# Substitutions in a minibinder against SepF

The target is the cell division protein SepF from Acaryochloris: MDNLLSFQGVSPHKIRVYHPKSFEDAEEAINTMRTDDMLLVNLVAVKPTLAQRLADYFAGSTFALSGEYIEIGKKVFLLAPPSFSVKRMMASA

The starting design is a 90-residue minibinder: MEEEERRRRRRALRRIAIILKIVAKAKKNGKDTVIVYLYDGGVSPNPPPPDEKAPPLEIDLRLSFEEILRKIIEFLKKQGEPGVEMEVVN

Folding the sequences together gives this model.
């Protein structure tokens, strides 16, 4: 059936747009960074207090994975995995 | 081969990330639109001099980021970049 990544074993180099509404959703989203996908996280529809807690979770988790966490709009974030860190990609241009 | 396609996709992803940063800066400055120009070596909000070609993309910043991302991907594909896959996950 599915192993850990077979269901999520899509080709690297895609952008996933995620609308997490819980910490469980956020954990699922962070696992995408382990497959070298970029993540666009949209918390616009989330109540302000939960949105802040989820944003903090994403920032901490991304930092722990050595990725890059960038606010690109109000409650909208780009999460770049270490292999595709925006800072590193721009420097190698 | 597959490696060449992977390299082209990586370049396209880098351009998308840079365009999104330009978009974010423009939104922070209160703009309703921004124009980005696609140069051989990268992307920039600065228009080319008259003797240089850099295809423009005008972006309506009132759109959702999902819609903006979709427009960026389509623009790059029209310019010969490989299609970057966008997947909306709930």

All structures and binding effects described here are computed predictions rather than measurements.

## The site

The binder's strand 4 pairs with a SepF strand through backbone hydrogen bonds to target I15 and V17. Binder helices 1 and 2 cover a largely hydrophobic surface that includes target I15, M38, I72, V76 and F84. Target K14, R16 and H19 supply polar partners.

Each variant is compared with the reference, the best design so far. Target residues are marked as such, and all others belong to the binder.

## L13M

L13M is predicted to stabilize the complex. On helix 1, L13 rests against target H13, I15, M38 and F84. Methionine keeps these partners and also reaches target D37, while L20 gains contact with target L78. The longer, unbranched side chain may follow this surface more closely. The variant becomes the reference.

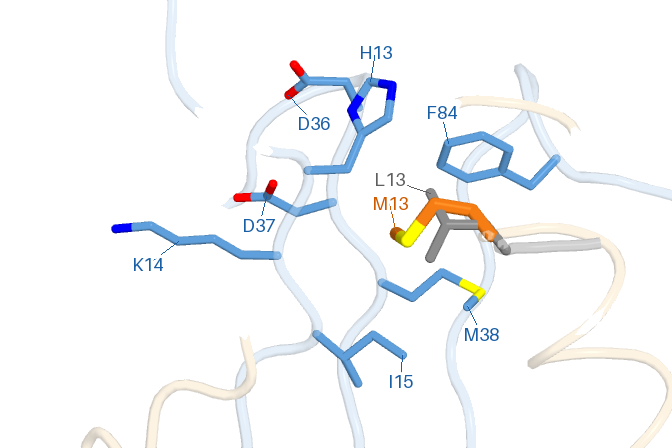
L13M near target H13, I15, D37, M38 and F84, with the old side chain gray, the new one orange and target residues blue. Here and below, any dashes link polar atoms that lie close in one sampled model; the text counts only contacts that most of the models share.

## N29E

N29E leaves predicted affinity about the same. Neither side chain at this helix 1 position makes lasting contact with SepF, so the added charge has no evident partner. The reference keeps N29.

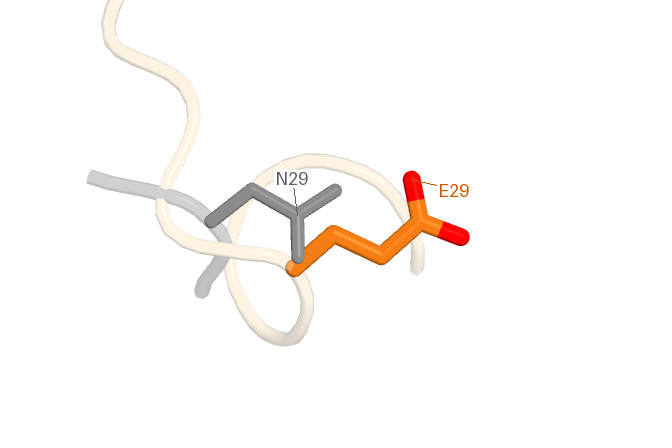
N29E, with no target residue close enough to draw.

## R6I and E66D

Together, R6I and E66D have little effect on predicted binding and are set aside. Position 6 goes from no steady contact to grazing target H13. On helix 2, the shorter D66 gives up target V17 but keeps the hydrogen bond to target H19 and adds one to target N42. Either acid seems able to serve these polar residues.

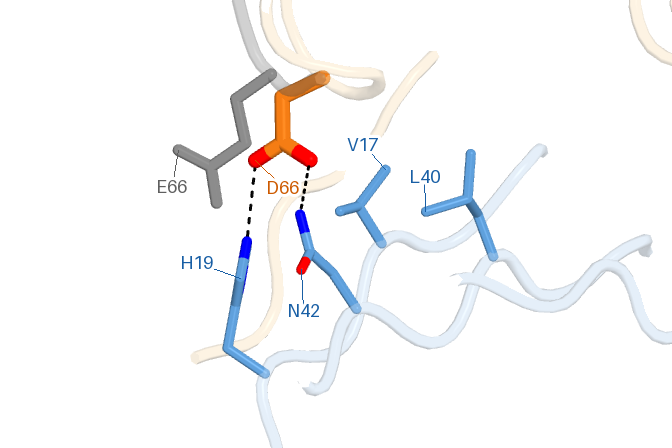
E66D with target V17, H19, L40 and N42.

## R9A and A17K

With R9A and A17K, predicted affinity rises. Both lie on helix 1, where A9 retains arginine's contact with target H13. A17 meets only target M38, whereas K17 also lies along target I70, forms a salt bridge with target E68 and hydrogen-bonds to the backbone of target F84. Lysine's hydrocarbon stem and charged tip plausibly suit this mixed surface, although neither substitution is tested alone. Both carry forward.

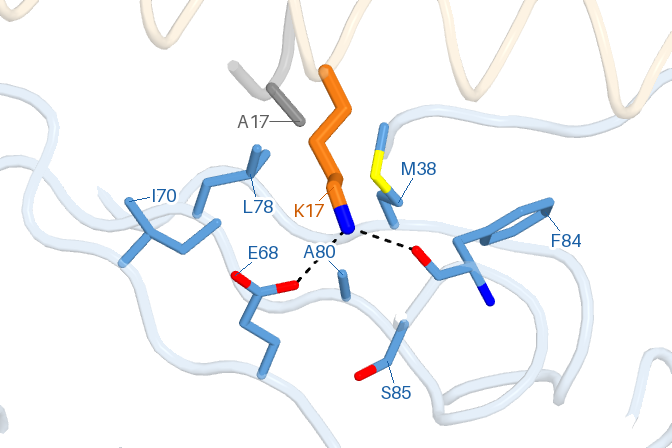
A17K among target M38, E68, I70 and F84.

## E2K and V88A

The E2K and V88A variant is predicted to diminish binding. K2 loses glutamate's faint contact with target L5. On strand 4, V88 skims target V17 and H19, and alanine reaches only the former. Such marginal contacts do not clearly explain the decline. Neither substitution is kept.

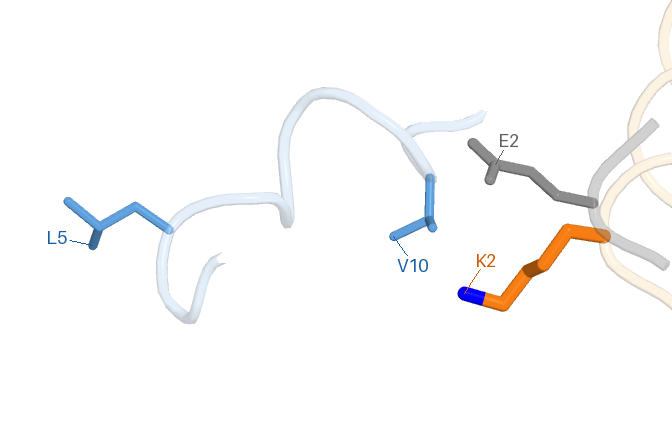
E2K with target L5 and V10.

## I16W and K21R

Combining I16W with K21R is predicted to destabilize the complex severely. W16 keeps target I15 and adds target M38, but its helix 1 neighbors lose contacts: M13 with target I15 and F84, and K17 with target M38. The bulky ring may be crowding them. Meanwhile, R21 loses lysine's salt bridge to target E68 and only brushes target I70. The reference stands.

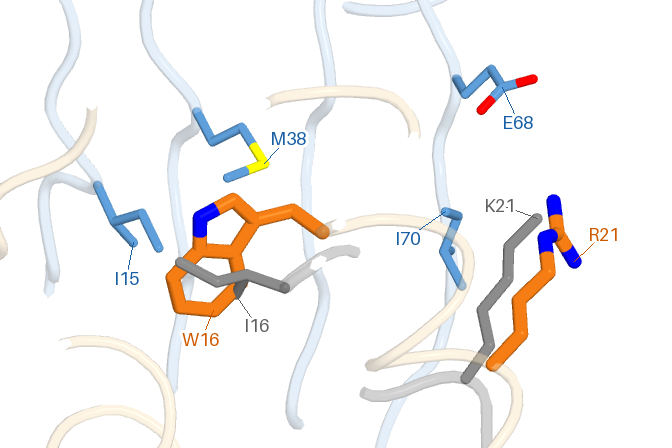
I16W and K21R with target I15, M38, E68 and I70.

## F65I and E85D

F65I and E85D are predicted to boost binding. On helix 2, isoleucine keeps phenylalanine's contacts with target I72 and V76 but not G73, and adjacent E66 gains a hydrogen bond to target N42. D85 preserves strand pairing while trading contact with target P12 for a hydrogen bond to target S11. These adjustments may outweigh the loss of E87's salt bridge to target K14. Both substitutions enter the reference, their separate contributions unknown.

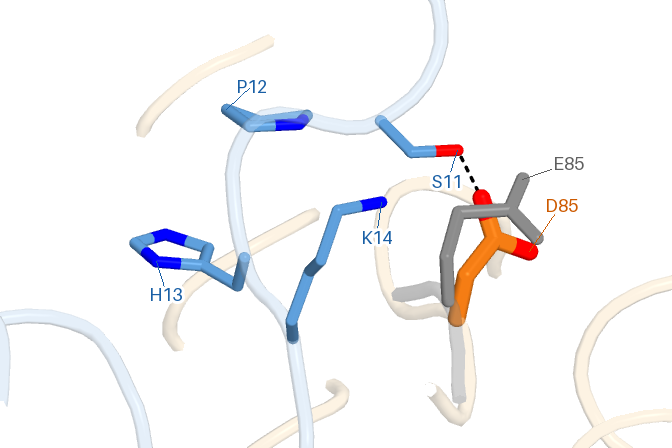
E85D beside target S11, P12, H13 and K14.

## R10W and L69Y

With R10W and L69Y, predicted affinity falls sharply. On helix 1, W10 keeps target F84 but loses target H13. On helix 2, Y69 meets target I15 as leucine does. Elsewhere, R14 leaves target F84, and hydrogen bonds disappear between G83 and target H13 and between D85 and target S11. The aromatic rings may shift how the binder sits. Both are discarded.

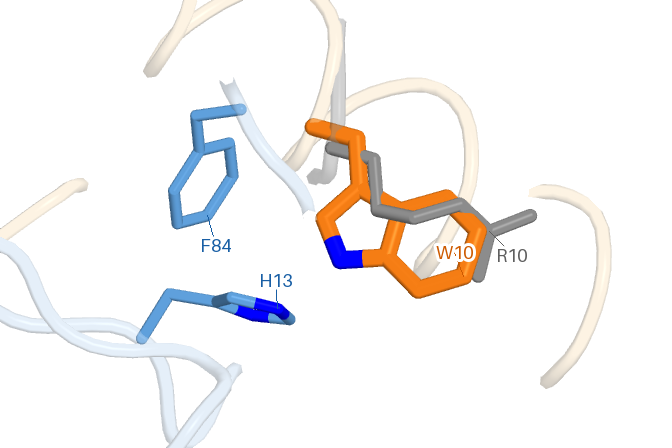
R10W with target H13 and F84.

## I16M and G83E

The pair I16M and G83E is predicted to diminish binding and is dropped. Position 16 moves from target I15 to target M38, and both M13 and V84 also lose target I15. In the loop before strand 4, E83 lacks glycine's backbone hydrogen bond to target H13. Glycine permits backbone shapes that other residues resist, so loop strain could contribute alongside the looser hydrophobic packing.

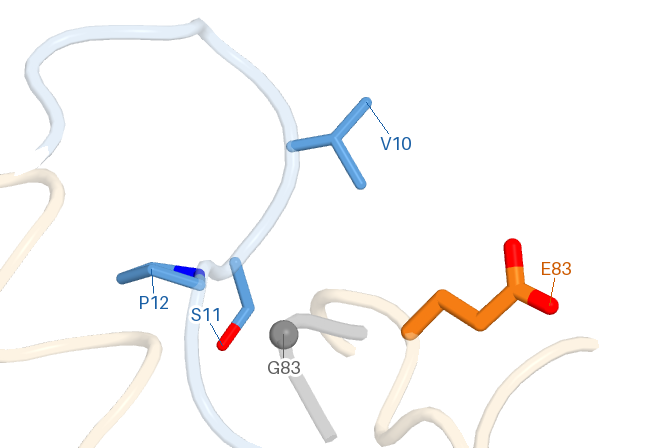
G83E near target V10, S11 and P12.

## L69I and V89D

L69I with V89D is predicted to destabilize the complex. I69 keeps target I15 and adds target L40. Near the C terminus, D89 retains target Y18 and the backbone bond to target V17, but loses valine's contact with target R16 and forms no salt bridge to it. Hydrogen bonds from E66 to target N42 and from N90 to the target H19 backbone also vanish, perhaps outweighing the new packing. The reference is unchanged.

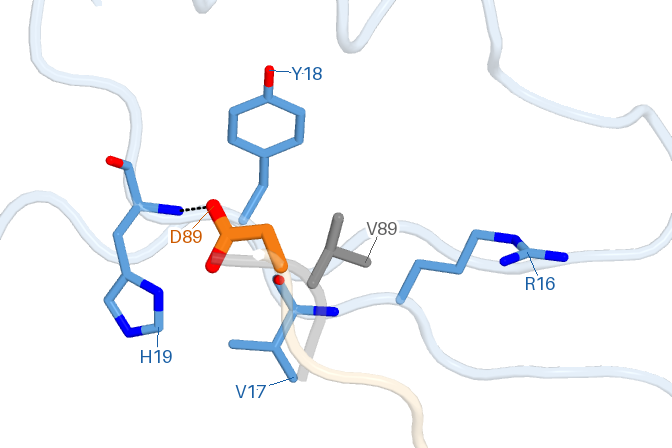
V89D with target R16, V17, Y18 and H19.

## V88Q

V88Q is predicted to be roughly neutral. Glutamine exchanges valine's glancing contacts with target V17 and H19 for firmer contact with the former. Closer packing here apparently adds little, and V88 stays.

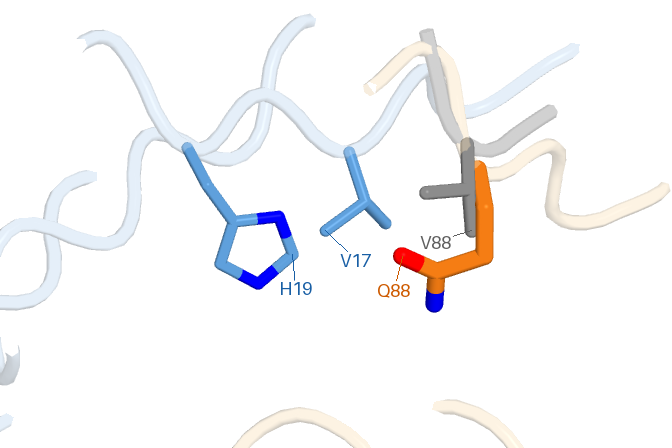
V88Q beside target V17 and H19.

## M13L and G83Y

When M13L accompanies G83Y, predicted affinity falls. Returning to leucine removes the contact with target D37, undoing a substitution that is favorable alone. Y83, like E83, loses the backbone bond to target H13, while V84 parts from target I15 and D85 from target S11. Both substitutions may contribute, and neither is retained.

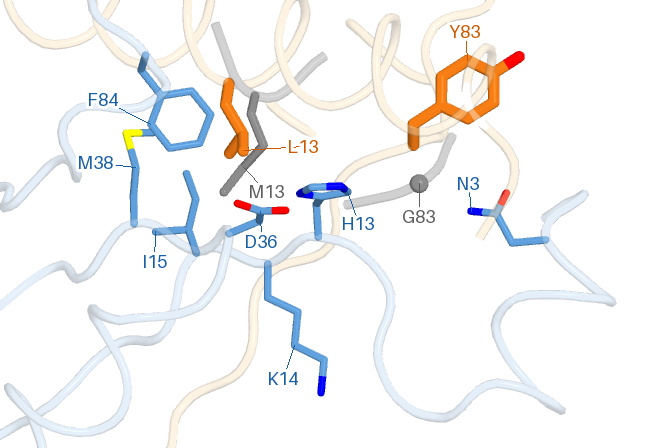
M13L and G83Y with target H13, I15, M38 and F84.

## D85L and E87D

D85L and E87D leave the complex's predicted stability essentially unchanged. L85 exchanges the hydrogen bond to target S11 for contact with target P12. D87 forms salt bridges to target K14 and R16 that E87 lacks in this reference. Strand pairing survives at both positions, and the side-chain effects may be small or may cancel. The pair is not adopted.

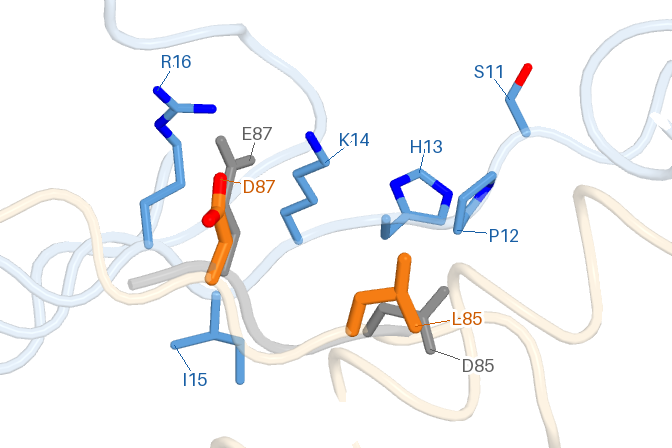
D85L and E87D along target S11 through R16.

## K17W and D85L

K17W together with D85L is predicted to diminish binding. Tryptophan extends to target L78 and A80 but sacrifices lysine's salt bridge to target E68 and hydrogen bond to target F84. L85 again loses target S11. Because D85L is tolerated alongside E87D, the loss of lysine's polar contacts is the likelier cause, though it is not isolated. K17 and D85 remain.

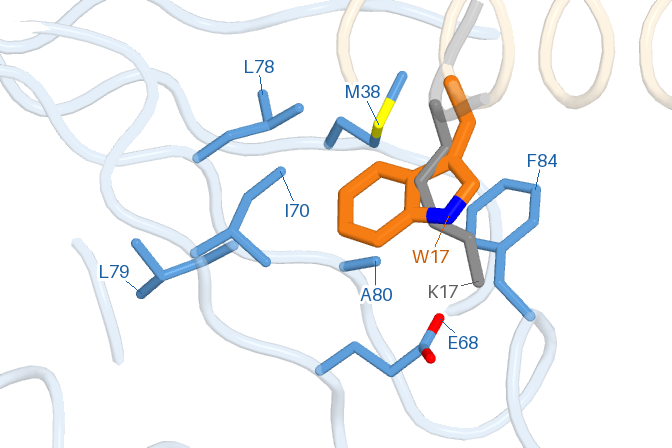
K17W among target M38, E68, I70, L78, A80 and F84.

## M1S and K27L

M1S and K27L are predicted to stabilize the complex. At the N terminus, serine drops a faint contact with target P12. On helix 1, L27 grazes target I72, as lysine does, and also target G73. I65 gains target L40, but that also happens in variants that do not improve, so the contacts leave this result unexplained. Both substitutions are kept.

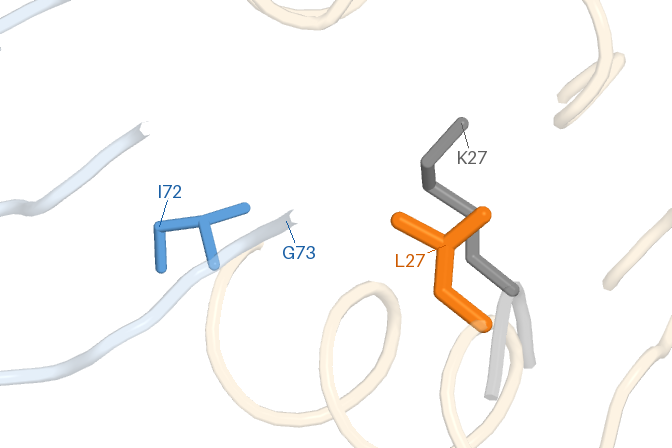
K27L near target I72 and G73.

## E66V and E87D

With E66V and E87D, predicted affinity falls. Valine cannot make glutamate's hydrogen bonds to target H19 and N42, and it only skims target V17. D87 keeps the strand pairing and the salt bridge to target R16 that E87 now makes, but loses target K14. Since E87D is tolerated alongside D85L, the missing hydrogen bonds are the more plausible cause. The reference holds.

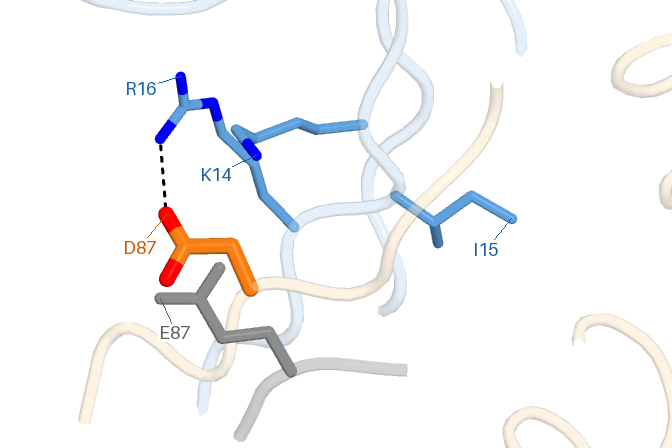
E87D with target K14, I15 and R16.

## E66K and N90Q

The E66K and N90Q variant is predicted to destabilize the complex. K66 abandons target V17, H19 and N42, again suggesting that this site prefers an acid. At the C terminus, Q90 keeps target Y18 and its own backbone's bond to target H19, but loses asparagine's bond to that residue's backbone. Neither carries forward.

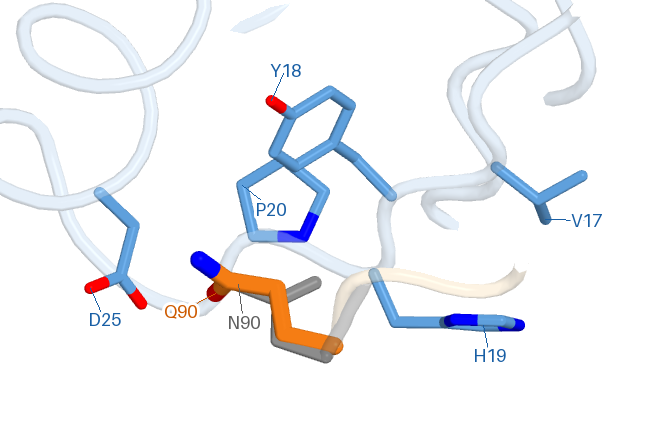
N90Q near target Y18, H19, P20 and D25.

## What the predictions favor

The best design carries M1S, R9A, L13M, A17K, K27L, F65I and E85D, and is predicted to bind far better than the start: SEEEERRRARRAMRRIKIILKIVAKALKNGKDTVIVYLYDGGVSPNPPPPDEKAPPLEIDLRLSIEEILRKIIEFLKKQGEPGVDMEVVN

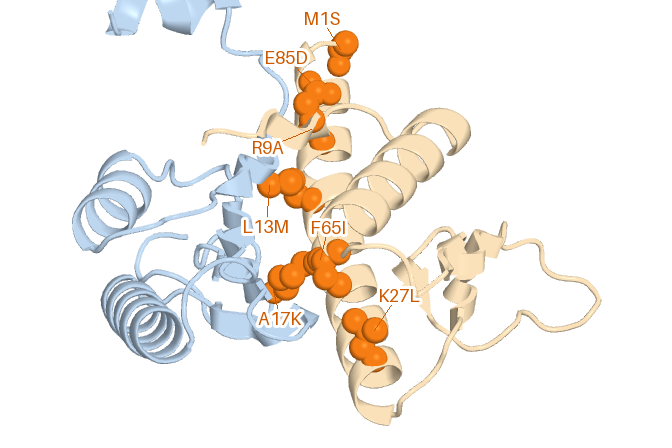
The final complex, with the target pale blue, the binder pale orange and side chains that differ from the start as orange spheres.

The predictions favor a binder whose residues 83 to 90 make backbone hydrogen bonds along target H13 to H19. Glycine appears to suit position 83, and V89 and N90 are worth preserving, while positions 85, 87 and 88 tolerate some change.

On the helices, they favor moderately sized hydrophobic side chains: M13, I16 and L69 around target I15, and L20 and I65 against target I72. Polar partners complete the interface, with K17 and K21 facing target E68, an acid at 66 facing target H19 and N42, and an acid at 87 near target R16.

The changes to avoid are replacing G83, removing the acid at 66 and placing bulky aromatics at 10, 16, 17 or 69. Each of these cautions is inferred from paired substitutions, but together they suggest that extra bulk does little for predicted binding when established hydrogen bonds and salt bridges are lost.